Student: An exposed phenylalanine juts from a loop at this site on an Actinophytocola anti-sigma factor antagonist.

The target sequence is MADALRRRPLLDVGVRPVGDGVALVTVSGEVDIATVPSLRAVLLPQAADHAVRLLVCDLSRVTFFGCSGVTALLDANAALTARGARLRLVAQTHAVLRPLAVTGMLSVLPVSSDVRGTLF

The starting minibinder is SSIVERILKVMNERLSPEDRKIALELVEKLRKSKDRKKTALEIVNELIKRASPENREYLERYKERMERSRGDDVDDADFLHVVILGYVKD

Structure prediction before any mutation:
């Protein structure tokens, strides 16, 4: 039992370029104080990469999103907007939308329900 | 600026003075607790009973995560947020 749980990652973060200065970060699992360093290790270098004019963060497969995740997104947004680039979020579940709504972040972080529409 | 400041602003704007006092007492109870995981779970179980359906779904996910936690994972900002969700209506 414990061994099977230890072999499953609590958080997976992937990144790929989409072209034309667009990078896609995909996040699955649980974002909390214990896992957020893994998210930040991918997200923040992308936010600082001057080749990236649009960073799309797909949170569709996130099952828990804590305050540390909101902070990571705000930090990435600040870095991007400081150089005229943009952050876009993709999210549809209460796991992500509820903490964003309650913390007042939906007015700051543009969120869409579809990754394809966000890329185009 | 900080996520804690943003959450405290929500508490002040959306909770009654009575609910705000109770919420702060629950946060302090956790801060003083010698077994933070146990205390957080006890409080969350009570919050789930009173929360709106939308907030209850989030609280149940928080509870499940806490049940699996590996020790001292109880983050103060997350807990403050969770407590406020127990009292916020829609």
């Amino acid at each position: 039992m414990a061994d099977a749980l230890r072999r499953r990652p609590l958080l997976d973060v992937g990144v790929r370029p989409v072209g034309d200065g667009v990078a896609l970060v995909t996040v699955s699992g649980e974002v909390d104080i214990a896992t957020v360093p893994s998210l930040r290790a991918v997200l923040l270098p992308q936010a600082a990469d001057h080749a990236v004019r649009l960073l799309v963060c797909d949170l569709s497969r996130v099952t828990f999103f804590g305050c540390s995740g909101v902070t990571a997104l705000l930090d990435a947004n600040a870095a991007l907007t400081a150089r005229g680039a943009r952050l876009r979020l993709v999210a549809q579940t209460h796991a992500v939308l509820r903490p964003l709504a309650v913390t007042g972040m939906l007015s700051v972080l543009p969120v869409s329900s579809d990754v394809r529409g966000t890329l185009f | 600026s900080s996520i804690v400041e943003r959450i405290l602003k929500v508490m002040n704007e959306r909770l009654s003075p009575e609910d705000r006092k109770i919420a702060l007492e629950l946060v302090e109870k956790l801060r003083k607790s010698k077994d933070r995981k146990k205390t957080a779970l006890e409080i969350v179980n009570e919050l789930i009973k009173r929360a709106s359906p939308e907030n209850r779904e989030y609280l149940e996910r928080y509870k499940e995560r806490m049940e699996r936690s590996r020790g001292d994972d109880v983050d103060d900002a997350d807990f403050l947020h969770v407590v406020i969700l127990g009292y916020v209506k829609d």

How do they fit together?

Tutor: The binder's fourth helix covers that residue, the target's Phe64, and reaches the acidic Glu30 and Asp32 nearby. Its first and fifth helices meet a largely nonpolar patch around the target's Cys67, Val102 and Thr103. Every structure and binding effect here is computed, not measured. Swaps are always in the binder, the residues they touch belong to the target, and each variant is compared with the reference, the best design so far.

Student: Take R61P/R65E/R70F/D90E. Arg65 lies against Glu30 and Phe64 and forms a salt bridge with Asp32. Arg61 grazes Thr63 and Phe64, Asp90 grazes Arg98, and Arg70 has no steady partner.

Tutor: This variant ranks far lower. Glu65 puts negative charge beside both target acids, which probably repel it. Proline may also strain the fourth helix, so the blame cannot be assigned to one swap. Phe70 reaches the target's Ala2 and Arg6 without rescuing the design.

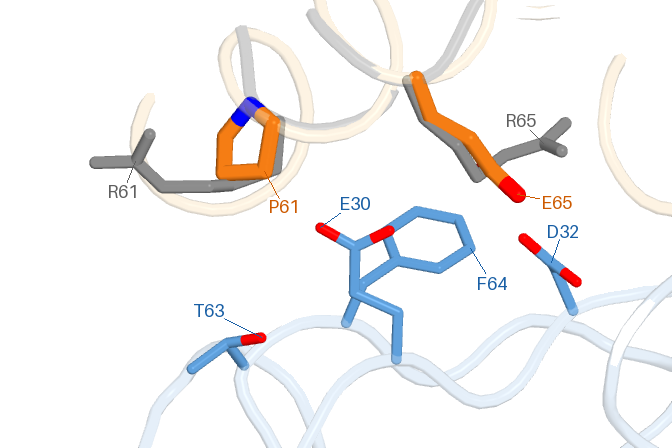
R65E and R61P near the target's Glu30, Asp32, Thr63 and Phe64, with old side chains gray, new ones orange and target residues blue. Only one of the repeated predictions is pictured each time, with dashes for its possible hydrogen bonds; the text follows the consensus of the predictions, so the two can differ.

Student: What about I7V/Y58F/R65Q/D78F? Tyr58 rests on Phe64, Ala95 and Pro99 and hydrogen-bonds to the backbone of the target's Phe65. Asp78 bonds to the Cys67 backbone, Ile7 skims Cys67 and Thr103, and Arg65 pairs with Asp32.

Tutor: Predicted affinity is lower, and the binder shifts. Phe58 and Phe78 still pack but make neither backbone bond, while Gln65 trades the salt bridge for a bond to the Ile33 backbone. Losing those polar anchors together may let the pose slide.

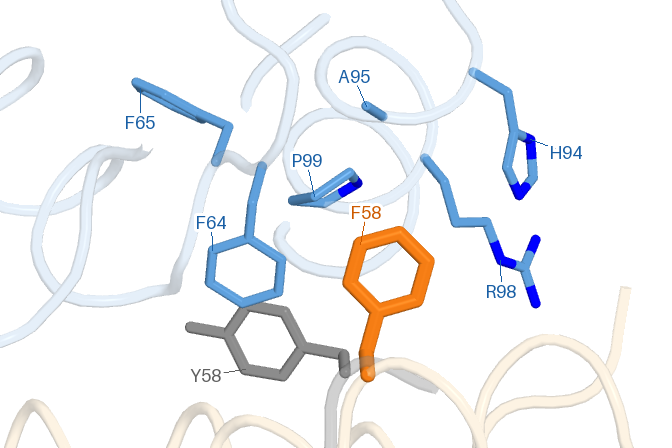
Y58F with the old binder laid onto the new pose, near the target's Phe64, Phe65, His94 and Pro99.

Student: In R6S/R68M/L85I/D90K, the binder's Arg6 starts against Met105, Arg68 paired with Glu30, Leu85 on Val102, and Asp90 at the edge of Arg98.

Tutor: The variant is predicted to bind more weakly. Ile85 keeps Val102 and the Lys90 backbone bonds to Arg98, but Ser6 falls short of Met105 and Met68 has no steady contact. Lost reach and lost charge pairing could both contribute.

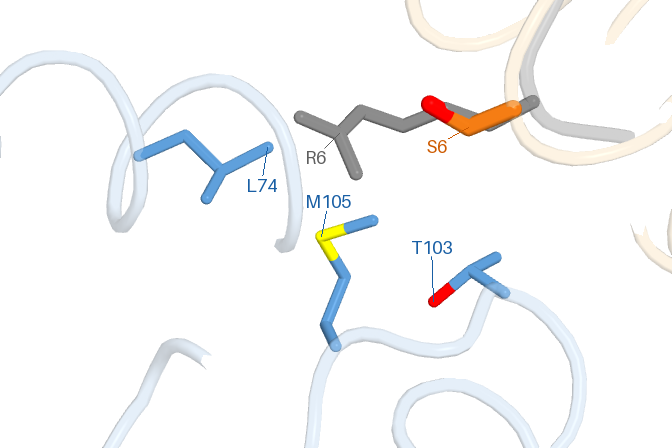
R6S beside the target's Leu74, Thr103 and Met105.

Student: And R6K/N55Q/R65H/A77R? Besides Arg6 on Met105 and Arg65 on Asp32, this involves Asn55, hydrogen-bonded to Arg98, and Ala77, against Cys67.

Tutor: It ranks lower. Lys6 and Arg77 keep the old partners, but Gln55 only brushes Arg98, and the binder's Tyr58 loses its backbone bond. His65 hydrogen-bonds to both acids, though a mostly neutral ring may be a poor substitute for arginine's charge.

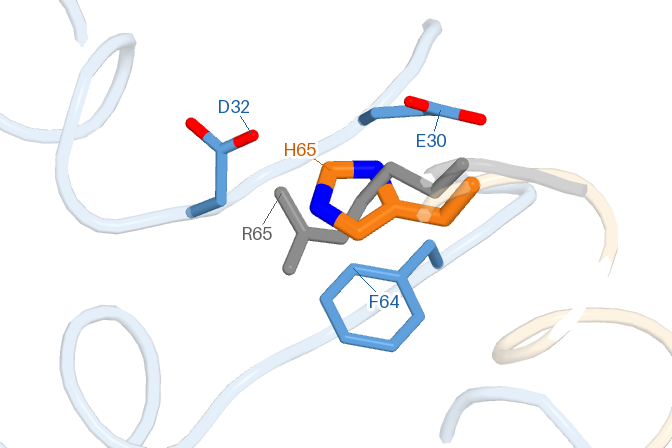
R65H among the target's Glu30, Asp32 and Phe64.

Student: R65T/L85M changes the arginine spanning Glu30, Asp32 and Phe64, and the leucine on Val102. What happens?

Tutor: The pair is expected to reduce affinity. Met85 keeps Val102 and adds Arg98, whereas Thr65 touches only Asp32, with no salt bridge. The short, uncharged threonine is the likelier cause.

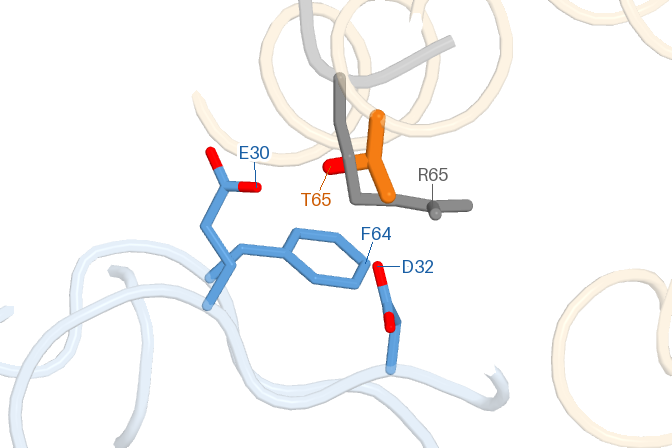
R65T with the target's Glu30, Asp32 and Phe64.

Student: How does E54D/Y58S/Y62H/R68I fare? Glu54 bonds to His94 and pairs with Arg98, both tyrosines lie on Phe64, and Arg68 pairs with Glu30.

Tutor: Predicted affinity is much lower. Ser58 bonds to His94 but gives up the ring's packing on Phe64, Ala95 and Pro99, along with the backbone bond. His62 stays on Phe64, while Asp54 and Ile68 make no salt bridges. I suspect the missing ring matters most, though nothing isolates it.

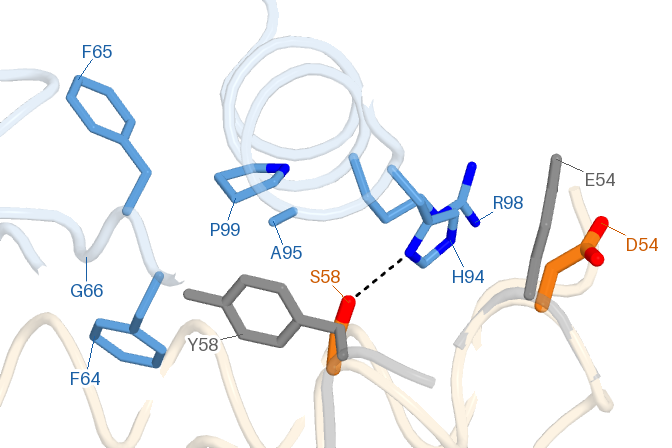
Y58S and E54D near the target's Phe64, His94, Ala95, Arg98 and Pro99.

Student: Consider I3A/I7H/Y58F/D73T. Ile3 packs against Cys67, Val70 and Thr103, with Ile7 at the fringe. Tyr58 bonds to the Phe65 backbone, and Asp73 just reaches Ile33.

Tutor: That one ranks far lower. Ala3 loses Thr103, and His7 moves a polar ring against Cys67 and Thr103. Phe58 preserves the packing without the hydrogen bond. Poorer nonpolar coverage probably compounds the missing hydroxyl.

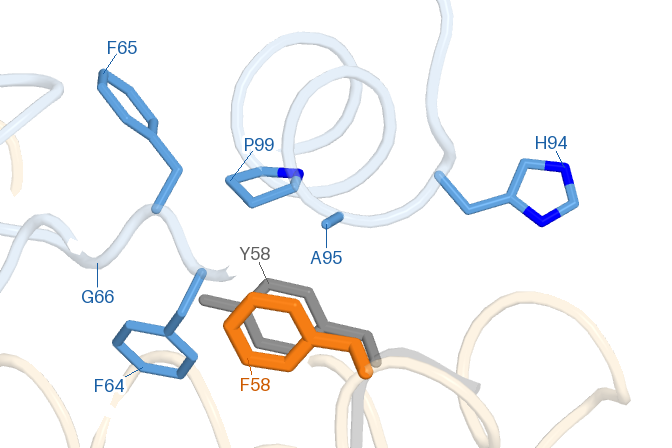
Y58F beside the target's Phe64, Phe65, Ala95 and Pro99.

Student: Then R6D/Y58I/R65F/D73K? The old side chains meet Met105, the Phe64 region, the acidic pair and, faintly, Ile33, respectively.

Tutor: It is predicted to bind far more weakly. The placement is too uncertain to describe new contacts. Removing the tyrosine and the arginine on either side of the target's Phe64 is a plausible cause, but only an inference.

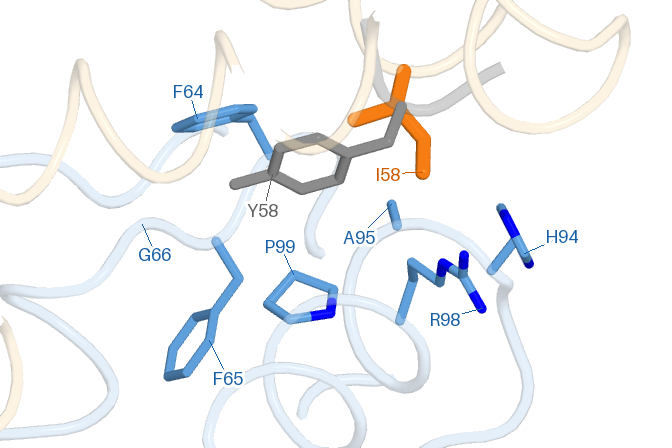
Y58I with the target's Phe64, Phe65, Ala95 and Pro99.

Student: Y58F/A77V alters the tyrosine bonded to the Phe65 backbone and the alanine on Cys67. Where does it land?

Tutor: It ranks lower. Both new side chains keep the old packing partners, but the backbone bond disappears, and the binder's Glu54 loses its polar links to His94 and Arg98. This suggests the hydroxyl helps position the ring, although valine's extra bulk could also be responsible.

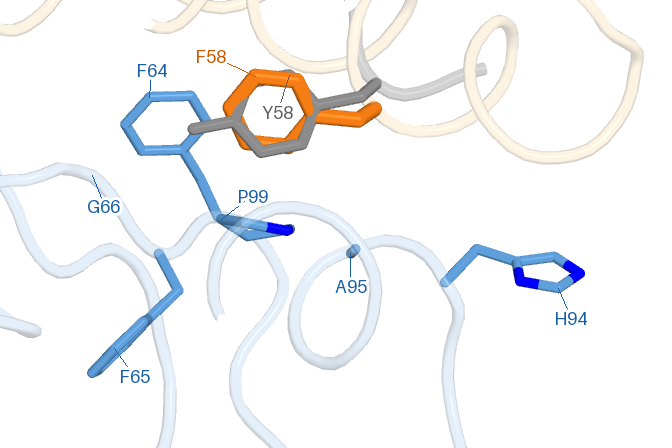
Y58F against the target's Phe64, Phe65, Ala95 and Pro99.

Student: What of R65E/D90T, replacing the arginine paired with Asp32 and the aspartate that grazes Arg98?

Tutor: Predicted affinity is far lower. Thr90 bonds to Arg98 through its backbone, but Glu65 faces the like charge of Asp32. The pose shifts, pulling the binder's Tyr62 off Phe64 and Ile3 off Thr103. With no proline involved here, charge reversal is a strong suspect.

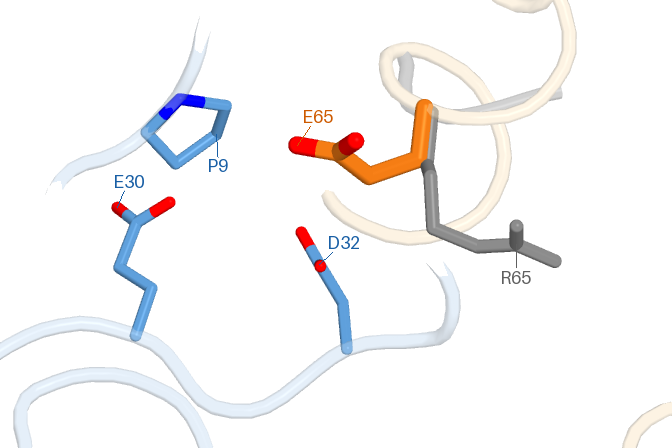
R65E with the old binder laid onto the new pose, near the target's Pro9, Glu30 and Asp32.

Student: Now I7L/V88I. Ile7 only skims Cys67 and Thr103, and Val88 only skims Arg98.

Tutor: This variant ranks higher and becomes the reference, so both swaps carry forward. Leu7 touches the same residues just as lightly, and Ile88 adds a faint contact with Val102. The contacts hardly explain the gain, though leucine does suit a helix better. The binder's Glu54 loses its hydrogen bond to His94, so that bond seems dispensable.

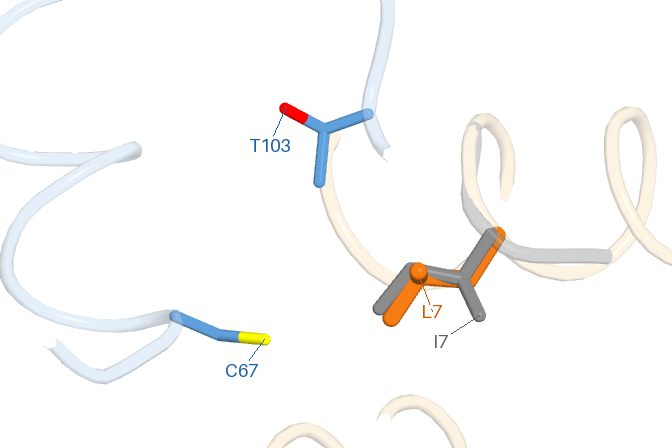
I7L near the target's Cys67 and Thr103.

Student: On that background, what does I3M/M11I/L26K/H81L do? Ile3 covers Cys67, Val70 and Thr103, and His81 covers Cys67, Pro99 and Val102. Met11 and Leu26 have no steady target contact.

Tutor: It is expected to enhance affinity, and all four swaps enter the reference. Met3 and Leu81 keep the same partners. The binder's Arg6 gains Thr103 and its Ile84 gains Val102, which Val10 releases. Leucine plausibly suits this greasy surface better than polar histidine, and flexible methionine may settle more snugly, but neither can be credited alone.

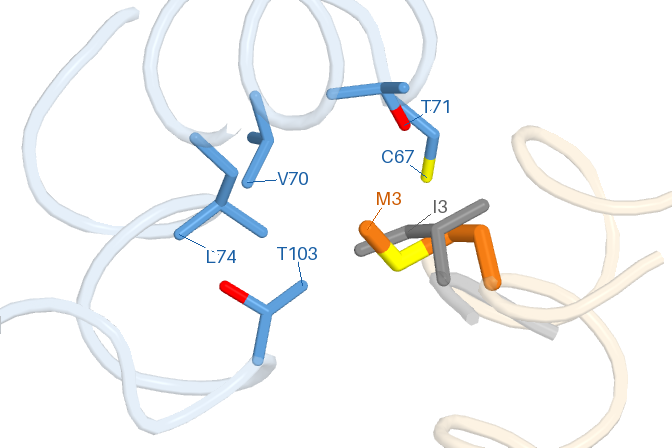
I3M among the target's Cys67, Val70, Thr71, Leu74 and Thr103.

Student: L30F/R36K/K63R/E67K changes binder residues that have no steady contact with the target. What follows?

Tutor: Predicted affinity is essentially unchanged, and the reference stays. The replacements make no steady contact either, which probably explains why.

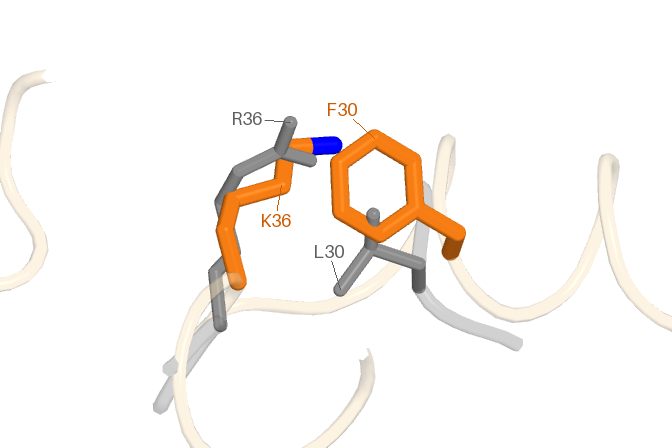
L30F and R36K, with no target residue close enough to draw.

Student: And I11M/E54K/E60V/M66Q? Of these, only Glu54 has a steady partner, His94.

Tutor: It ranks about level, so nothing is adopted. Lys54 packs on His94 and Arg98 despite sharing the arginine's charge, while the binder's Asp90 forms a salt bridge with Arg98. That may compensate, or this edge may simply be tolerant.

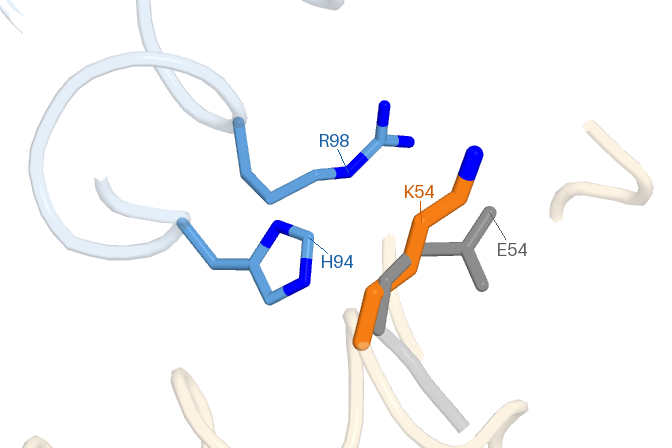
E54K beside the target's His94 and Arg98.

Student: In R6K/Y62W/R68K/D90N, the binder's Arg6 starts on Thr103 and Met105, Tyr62 on Phe64, Arg68 paired with Glu30, and Asp90 grazing Arg98.

Tutor: The variant is predicted to bind about as tightly, leaving the reference in place. Lys6 keeps Thr103, Trp62 still covers Phe64, and the Asn90 backbone bonds to Arg98. Lys68 leaves Glu30, but the binder's Arg61 takes over that salt bridge, perhaps offsetting the loss.

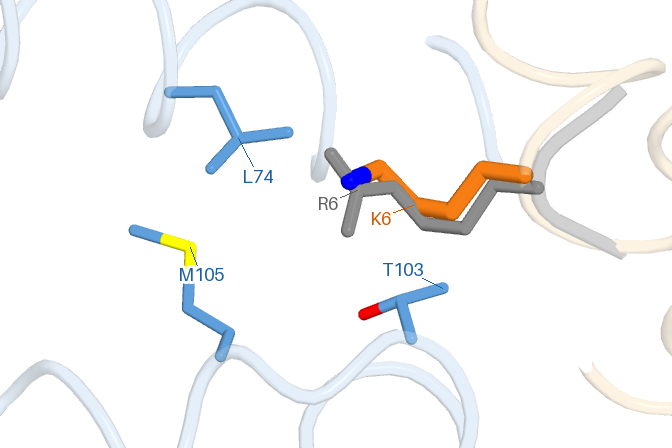
R6K near the target's Leu74, Thr103 and Met105.

Student: How about V4E/K34G? Neither Val4 nor Lys34 steadily touches the target.

Tutor: The ranking holds about even, and the swaps are not kept. Both positions remain out of contact, so the interface probably feels little difference.

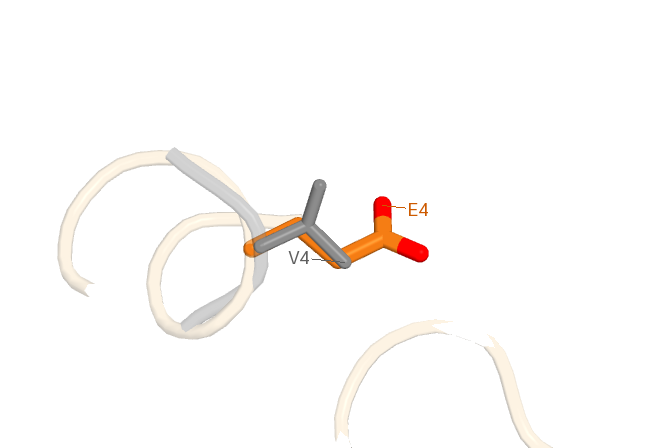
V4E, with no target residue near enough to draw.

Student: Which design is best overall?

Tutor: The one carrying I3M/I7L/M11I/L26K/H81L/V88I. It ranks far higher than the start, and its interface is predicted with confidence.

Its sequence is SSMVERLLKVINERLSPEDRKIALEKVEKLRKSKDRKKTALEIVNELIKRASPENREYLERYKERMERSRGDDVDDADFLLVVILGYIKD

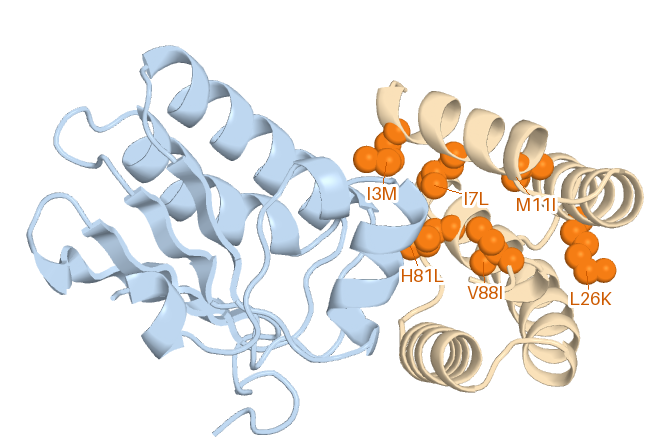
The whole final complex, with the target pale blue, the binder pale orange and side chains that differ from the start as orange spheres.

Student: So what does this target want from a binder?

Tutor: The predictions favor a long, positive side chain at binder position 65, where arginine lies across the target's Phe64 and pairs with Glu30 and Asp32. At 58 they favor tyrosine, whose ring packs on Phe64, Ala95 and Pro99 while its hydroxyl reaches the Phe65 backbone. Every variant replacing either residue ranks lower, although always in company with other swaps.

They also favor nonpolar coverage of the target's Cys67, Val70, Pro99, Val102 and Thr103, supplied by the binder's Met3, Leu81, Ile84 and Leu85. The best design keeps Asn55 bonded to the target's Arg98 and Asp78 to its Cys67 backbone. There appears to be latitude for tyrosine or tryptophan at binder position 62, arginine or lysine at 6 and 68, and either charge at 54.

Above all, the predictions argue against an acid at binder position 65, loss of the ring or hydroxyl at 58, and small or polar side chains at 3 and 7, where the first helix meets the nonpolar patch.